# Reading a nanobody's interface with a Nocardia YbaB/EbfC protein

The surface this nanobody covers combines several beta strands, an arginine-bearing loop and one side of a helix, mixing charged side chains with small nonpolar patches. It belongs to a YbaB/EbfC family DNA-binding protein from Nocardia. All structures and binding changes here are computed, and none has been checked by measurement.

Target sequence: MDDFAKAVTDFQAKMADLTRIQEERTQLVGVGTASRRRVRVTVNADGIAVDITFAGDIGALGFAEIAAAVTEASRAAVLDVAGKSTALMGATILEQQAPPPMDDLLATIRGLRDQLG

Starting nanobody: QVQLVESGGGLVQPGGSLRLSCAASGFPFHYTMMEWVRQPPGKGLEWVSDINAGSGQTTYVDSVEGRFTIIRDNDKKMVYLQMTSLKTEDTAVYYCAKDPFKGAERDIDHEGQGTQVTVSS

Predicted structure:
Amino acid sequence: MDDFAKAVTDFQAKMADLTRIQEERTQLVGVGTASRRRVRVTVNADGIAVDITFAGDIGALGFAEIAAAVTEASRAAVLDVAGKSTALMGATILEQQAPPPMDDLLATIRGLRDQLG
Amino acid sequence: QVQLVESGGGLVQPGGSLRLSCAASGFPFHYTMMEWVRQPPGKGLEWVSDINAGSGQTTYVDSVEGRFTIIRDNDKKMVYLQMTSLKTEDTAVYYCAKDPFKGAERDIDHEGQGTQVTVSS
């Protein structure tokens, strides 16, 4: 077995995986909820809100409570999409025996924003 | 096709415990928020708990908080509801549900037959 040929094949497979991972990132969404599921926020891969919904009893809350719940649900949605993105990256980085850097979450969000415009 | 199959229900005395299971297929489970809902006798559906796909964050309706625990296993595509300190008001048919992945719909999407939990002396 030619060790050089194996190294080249392994590198090519890794480059294909990176391309596939980039394509999957553009399709990720995150979902977060707050106020006992009365507020739900969905964000895209860049952390931009694409939907906000309320349960029927939302009118029992004051405006300040609703604003706080939307803020909380939005943060949860961003954490959700970040967790999904980190899991996607982790499979590739673990093959190189390196843990994913925590600051890459923001870089992932910025990269997907460039695709949405 | 989406399939959700609930199991683990039964008859139990007040203060008892049960663990419900939900086998899921036909959708991208590891990207999907999963939920438990229940239908008490003669009443409509009530949301019980949910678990976020990416962060693992869990939430509960006030009446079950501290007594029920929602758990997911992405490798097995399973959702569980560990119930303890059961009360007669917990009697219901329990369904697992997937939260709509796209469009963030408010509807509860349950597709299984459910599993009966009866809490009675």

Numbering runs sequentially along each chain and follows no antibody scheme. Each design is made from the best design so far.

## The target's strand face and its borders

The first design pairs M33Y with E35N, which presumably makes it a weaker binder than the starting nanobody. Beforehand, binder Met33 rests on target Val31 and Thr33, and binder Glu35 forms a salt bridge with target Arg37. The variant has no reliable pose, and this design alone cannot separate the two substitutions.

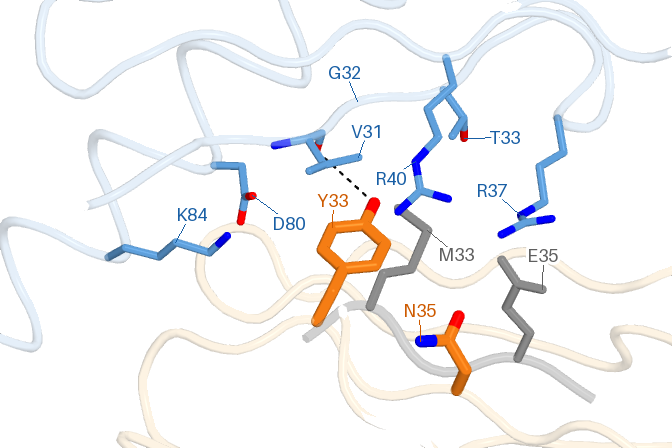
M33Y and E35N near target Val31, Thr33 and Arg37, with old side chains in gray, new ones in orange and target residues in blue. The close-ups each come from a single predicted structure, whose polar contacts are dashed; the text follows the consensus of the predictions, so the two can differ.

As far as predicted binding goes, E35N alone is detrimental. No dependable placement emerges, but asparagine is shorter than glutamate and uncharged, so losing the salt bridge to target Arg37 is a plausible cause.

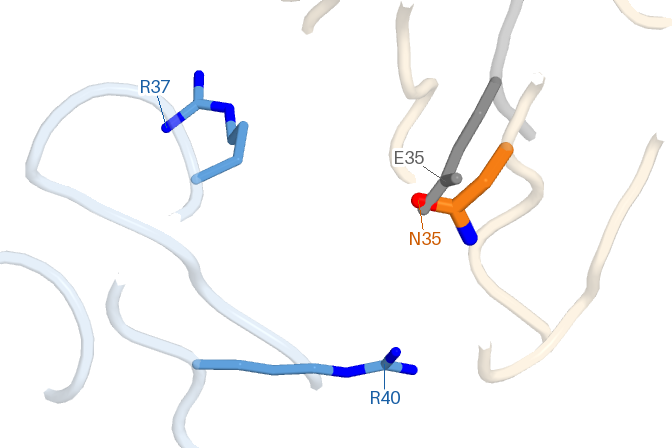
E35N beside target Arg37 and Arg40.

With G54W in place, modelled binding is weaker than for the starting nanobody. Binder Gly54 hydrogen-bonds through its backbone to target Asp80, while the tryptophan variant cannot be placed with confidence. A backbone this close to the helix probably leaves little room for an indole ring.

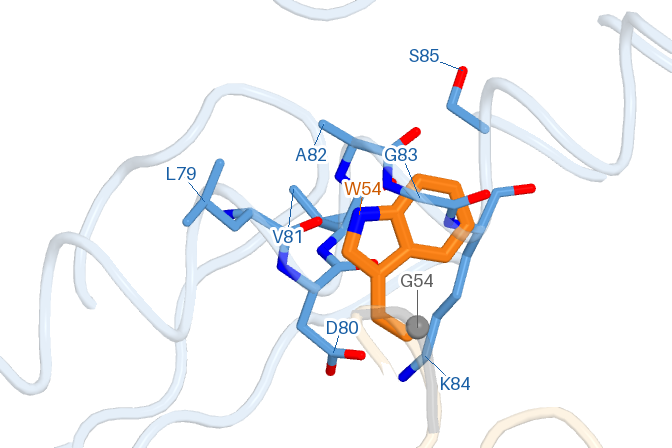
G54W laid onto the earlier design's pose, by target Leu79, Asp80, Gly83 and Lys84.

In terms of binding, M33W presumably makes the nanobody inferior to the starting one. Its new contacts are uncertain. Flexible methionine may follow the surface of target Val31 and Thr33 in a way that a large, rigid ring cannot.

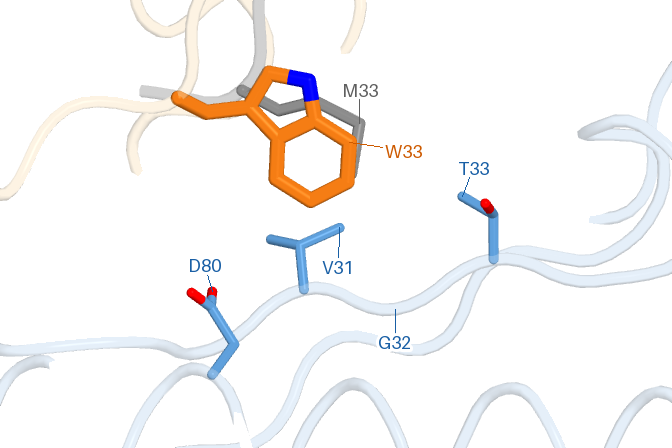
M33W with target Val31, Gly32, Thr33 and Asp80.

G103K is predicted to be detrimental to binding. Binder Gly103 has no lasting contact with the target, and the variant gives no trustworthy pose, so contacts do not explain the result. The starting nanobody remains the best design so far.

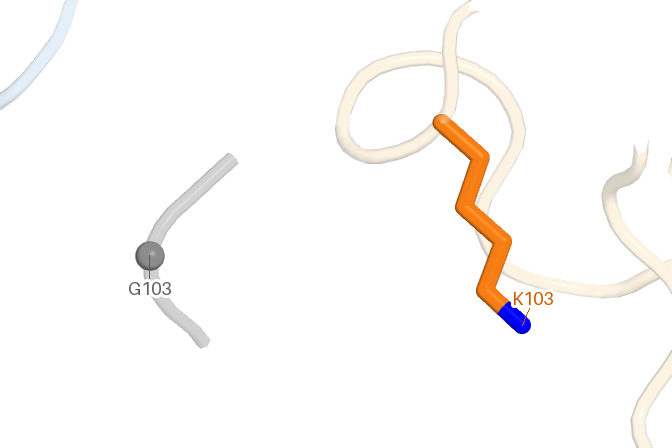
G103K laid onto the earlier design's pose, with no target residue close enough to draw.

## The helix, the strand and the arginine loop

With Q57R in place, predicted binding is stronger than for the starting nanobody. Binder Gln57 only grazes target Ala76. Arginine lies against that alanine, forms a salt bridge with target Glu72 and hydrogen-bonds to the backbone of target Thr33. Its length and charge seem to let it engage helix and strand together.

Elsewhere, binder Tyr31 gains a hydrogen bond to target Glu24 and binder Ser55 a backbone hydrogen bond to target Asp80, while binder Asp62 stops packing against target Arg36. Q57R is carried forward.

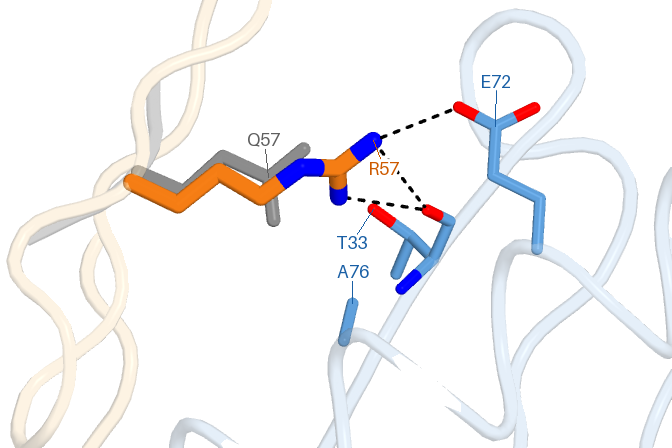
Q57R with target Thr33, Glu72 and Ala76.

Combining E35N with R106D presumably leaves binding inferior to that of the best design so far. In the Q57R background, binder Glu35 has no steady partner and binder Arg106 just brushes target Arg37. The variant's placement is unresolved, and such sparse contacts explain little, though E35N has already fared poorly alone.

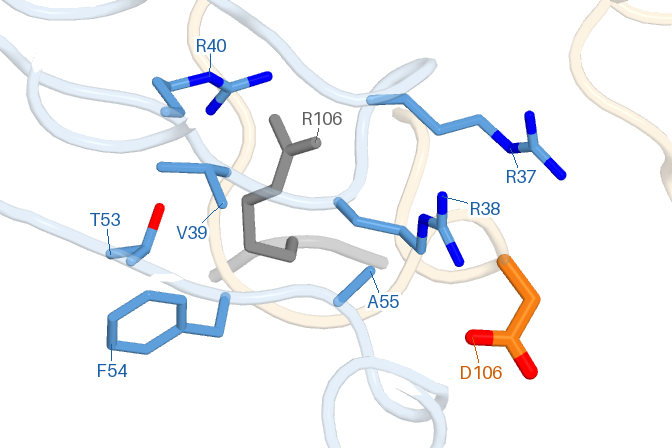
R106D laid onto the earlier design's pose, near target Arg37, Arg40, Thr53 and Ala55.

For predicted binding, N52G with R106L is severely detrimental. Binder Asn52 hydrogen-bonds to the backbone of target Val31 and sits against target Asp80, whereas binder Arg106 hardly reaches target Arg37. Glycine could leave a gap and loosen CDR2, but there is no credible pose to check, and either substitution may contribute.

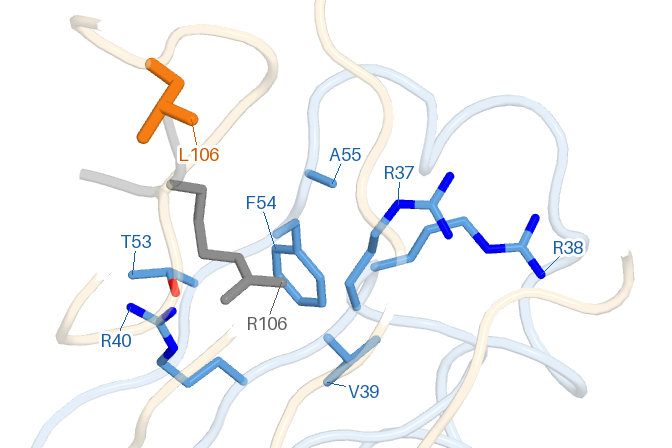
R106L laid onto the earlier design's pose, near target Arg37, Arg40 and Thr53.

With M33T and G54W in place, computed binding is far weaker than for the best design so far. The complex has no well-defined arrangement. Threonine may be too short to cover target Val31 and Thr33, and tryptophan may again crowd target Asp80, but their shares are unknown.

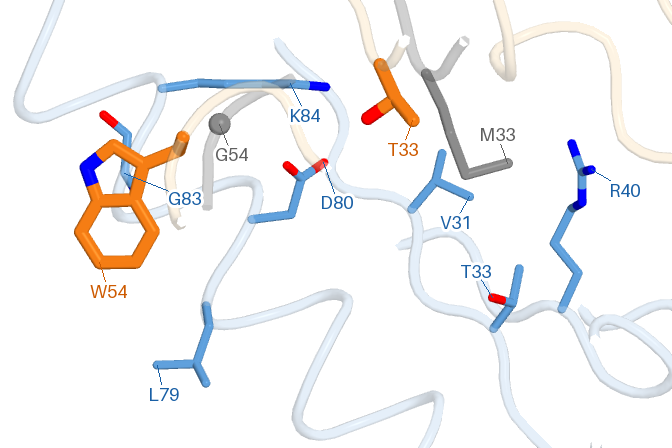
M33T and G54W with target Val31, Thr33, Asp80 and Lys84.

## CDR1 and CDR3 at the edges of the site

Y31L presumably makes the nanobody a better binder than the best design so far. Binder Tyr31 touches target Glu24, Leu28 and Lys84, hydrogen-bonding to Glu24. Leucine keeps only the packing and backbone hydrogen bond with target Lys84, while binder Asp50 gains a hydrogen bond to target Thr33. Local contacts alone do not explain the gain, though the smaller side chain may let the nanobody seat better. Y31L joins Q57R.

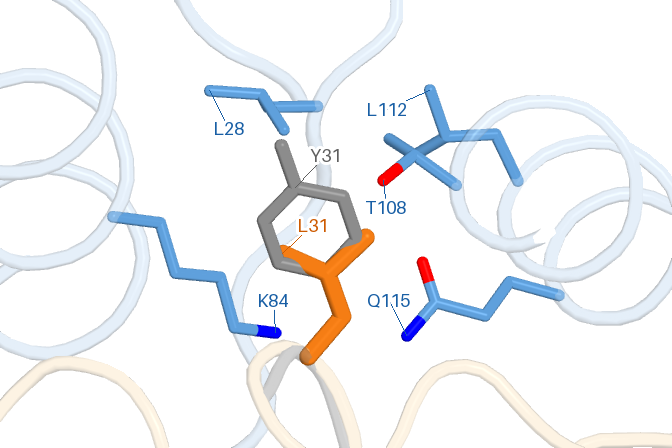
Y31L near target Leu28 and Lys84, with the old binder laid onto the new pose.

F101G together with I108F is beneficial to predicted binding. Binder Phe101 leans on target Val29, whereas glycine there merely skims target Arg40. Binder position 108 packs against target Arg37 both before and after. Meanwhile, binder Lys102 gains packing with target Asp51, and binder Gly103 gains a backbone hydrogen bond to it.

Glycine may let CDR3 bend toward that strand, and an aromatic ring can suit an arginine neighbor, but neither substitution is tested alone. Both are carried forward.

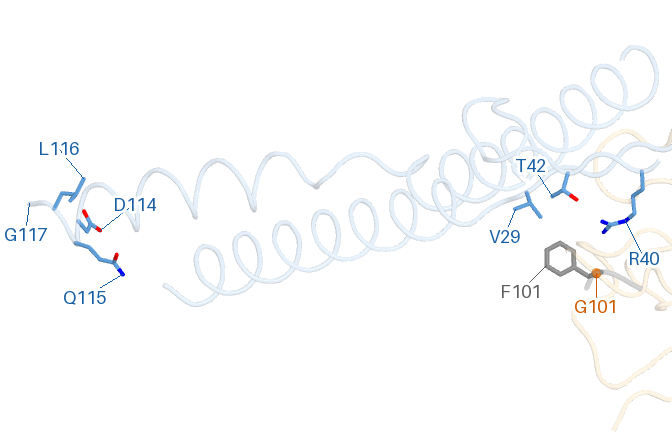
F101G with target Val29, Arg40 and Thr42.

## Around target Val31 and Asp80

With N52W and D107W in place, modelled binding is far weaker than for the best design so far. Binder Trp52 retains the hydrogen bond to the target Val31 backbone and packs against target Val31 and Asp80. Binder position 107 goes from scarcely touching target Arg37 to covering Arg37, Val39 and Arg40.

However, the pose shifts. Binder Met33 leaves target Thr33, binder Glu35 stops packing against target Arg37, and binder Asp50 trades its hydrogen bond to target Thr33 for a salt bridge with that arginine. The added bulk appears to cost the nanobody its fit on the strand.

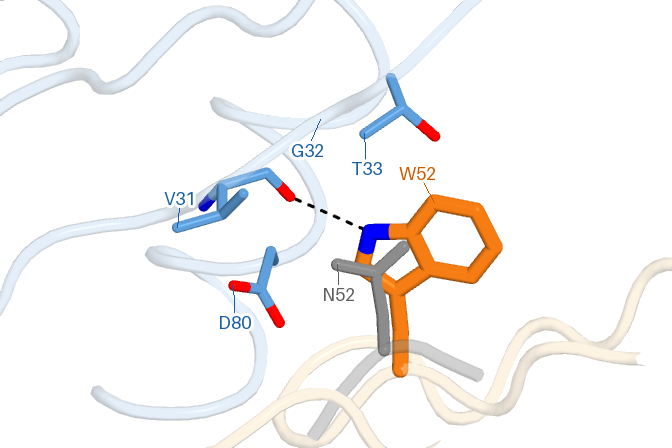
N52W with target Val31, Gly32, Thr33 and Asp80.

In terms of binding, S55K presumably makes the nanobody far inferior to the best design so far. Binder Ser55 tucks against target Leu79 and makes a backbone hydrogen bond to target Asp80. The lysine variant finds no convincing pose, suggesting that small size matters more here than a charge complementary to the aspartate.

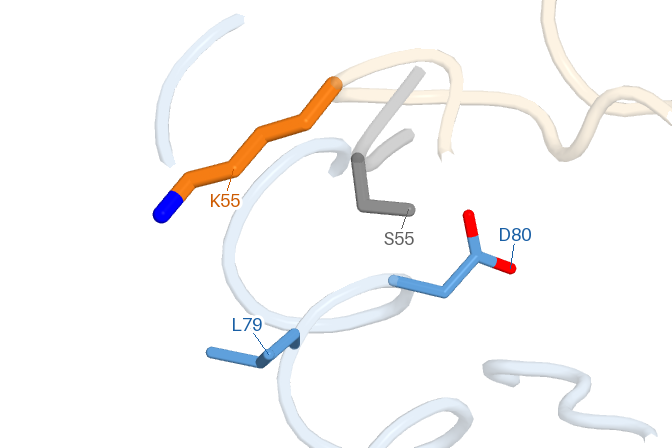
S55K laid onto the earlier design's pose, beside target Leu79 and Asp80.

As far as predicted binding goes, N52L is about neutral. Leucine gives up the hydrogen bond to the target Val31 backbone but packs against both Val31 and target Asp80. Nonpolar contact from a similarly sized side chain seems to compensate. The binder keeps Asn52.

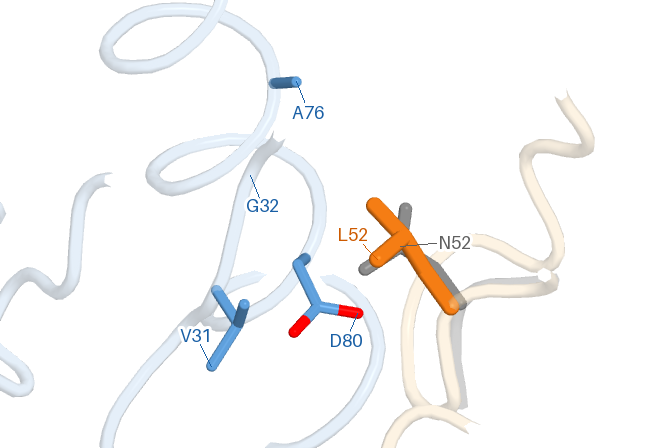
N52L with target Val31, Gly32, Ala76 and Asp80.

## The CDR loops and the target's charged side chains

With T32Y in place, binding is expected to be weaker than for the best design so far. Neither side chain contacts the target consistently, so the effect is probably indirect. Binder Asp99 gains a salt bridge to target Arg37, but binder Arg106 loses its backbone hydrogen bond to that residue. Binder Leu31 and Lys102 also lose their packing against target Lys84 and Asp51, respectively.

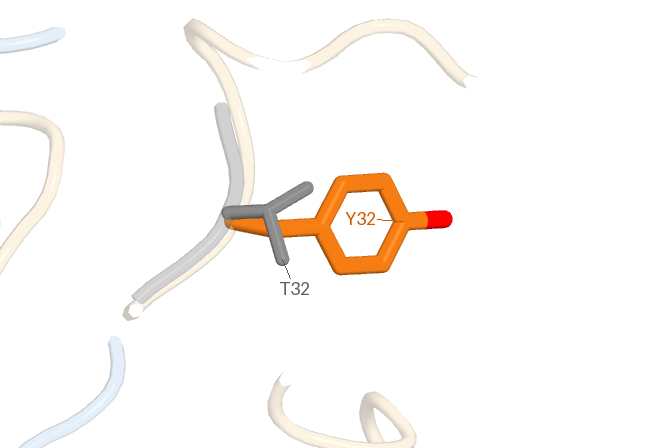
T32Y, with no target residue near enough to draw.

D99Y presumably makes for a poorer binder than the best design so far. Binder Asp99 forms a salt bridge with target Arg40, which tyrosine replaces with packing against target Val31 and Arg40. Binder Glu35 picks up a salt bridge to that arginine, and binder Asn52 a hydrogen bond to target Asp80. These apparently fail to offset the losses in CDR3, where Lys102 and Gly103 give up contacts with target Asp51 and Arg106 loses its backbone hydrogen bond to target Arg37.

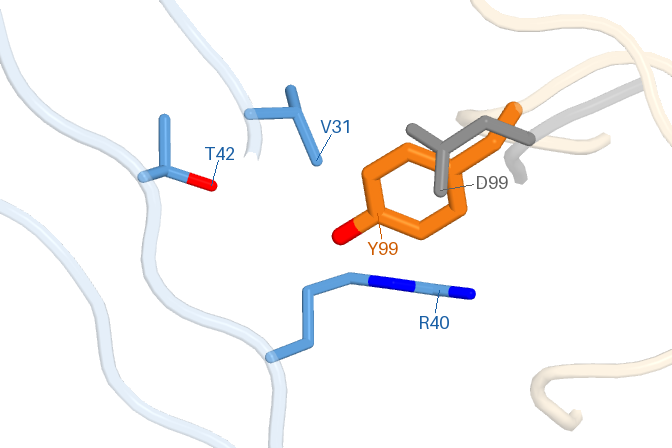
D99Y with target Val31, Arg40 and Thr42.

N52D with R57S is predicted to be highly detrimental to binding. The variant cannot be positioned reliably. Aspartate would put a negative charge beside target Asp80, and serine lacks the reach and charge that link binder Arg57 to target Thr33, Glu72 and Ala76. Either change, or both, could be responsible.

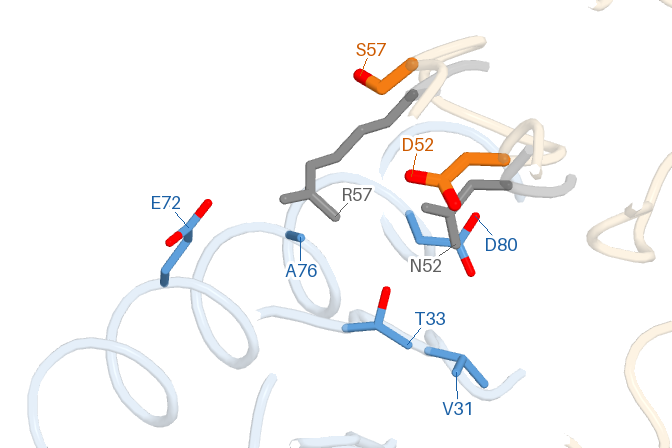
N52D and R57S with target Val31, Thr33, Glu72, Ala76 and Asp80.

## The interface as a whole

The best design overall carries Y31L, Q57R, F101G and I108F. It is predicted to bind far better than the starting nanobody, with moderate confidence in the modelled interface.

Its sequence: QVQLVESGGGLVQPGGSLRLSCAASGFPFHLTMMEWVRQPPGKGLEWVSDINAGSGRTTYVDSVEGRFTIIRDNDKKMVYLQMTSLKTEDTAVYYCAKDPGKGAERDFDHEGQGTQVTVSS

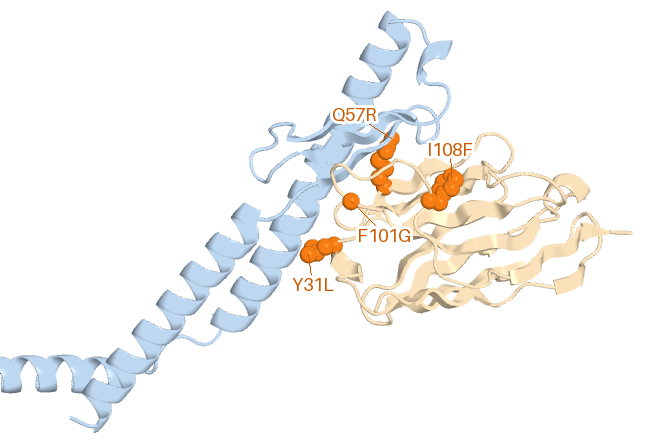
The whole final complex, with the target in pale blue, the binder in pale orange and side chains that differ from the start as orange spheres.

The predictions favor a binder with Arg57 spanning target Glu72 and the Thr33 backbone, and a flexible Met33 over target Val31 and Thr33. Against the helix, they favor small residues at binder positions 54 and 55, a medium-sized neutral one such as asparagine or leucine at 52, and leucine at 31 beside target Lys84.

Target Arg37 and Arg40 are best met by the binder's acidic Glu35 and Asp99. In CDR3, the preferred combination is Gly101 with Phe108, leaving Lys102 and Gly103 to reach target Asp51.

The predictions argue against bulky replacements at binder positions 32, 33, 54, 55 and 103, and against removing the charge at 35 or 99. Extra packing at one position appears to be a poor trade when it disturbs the contacts around it.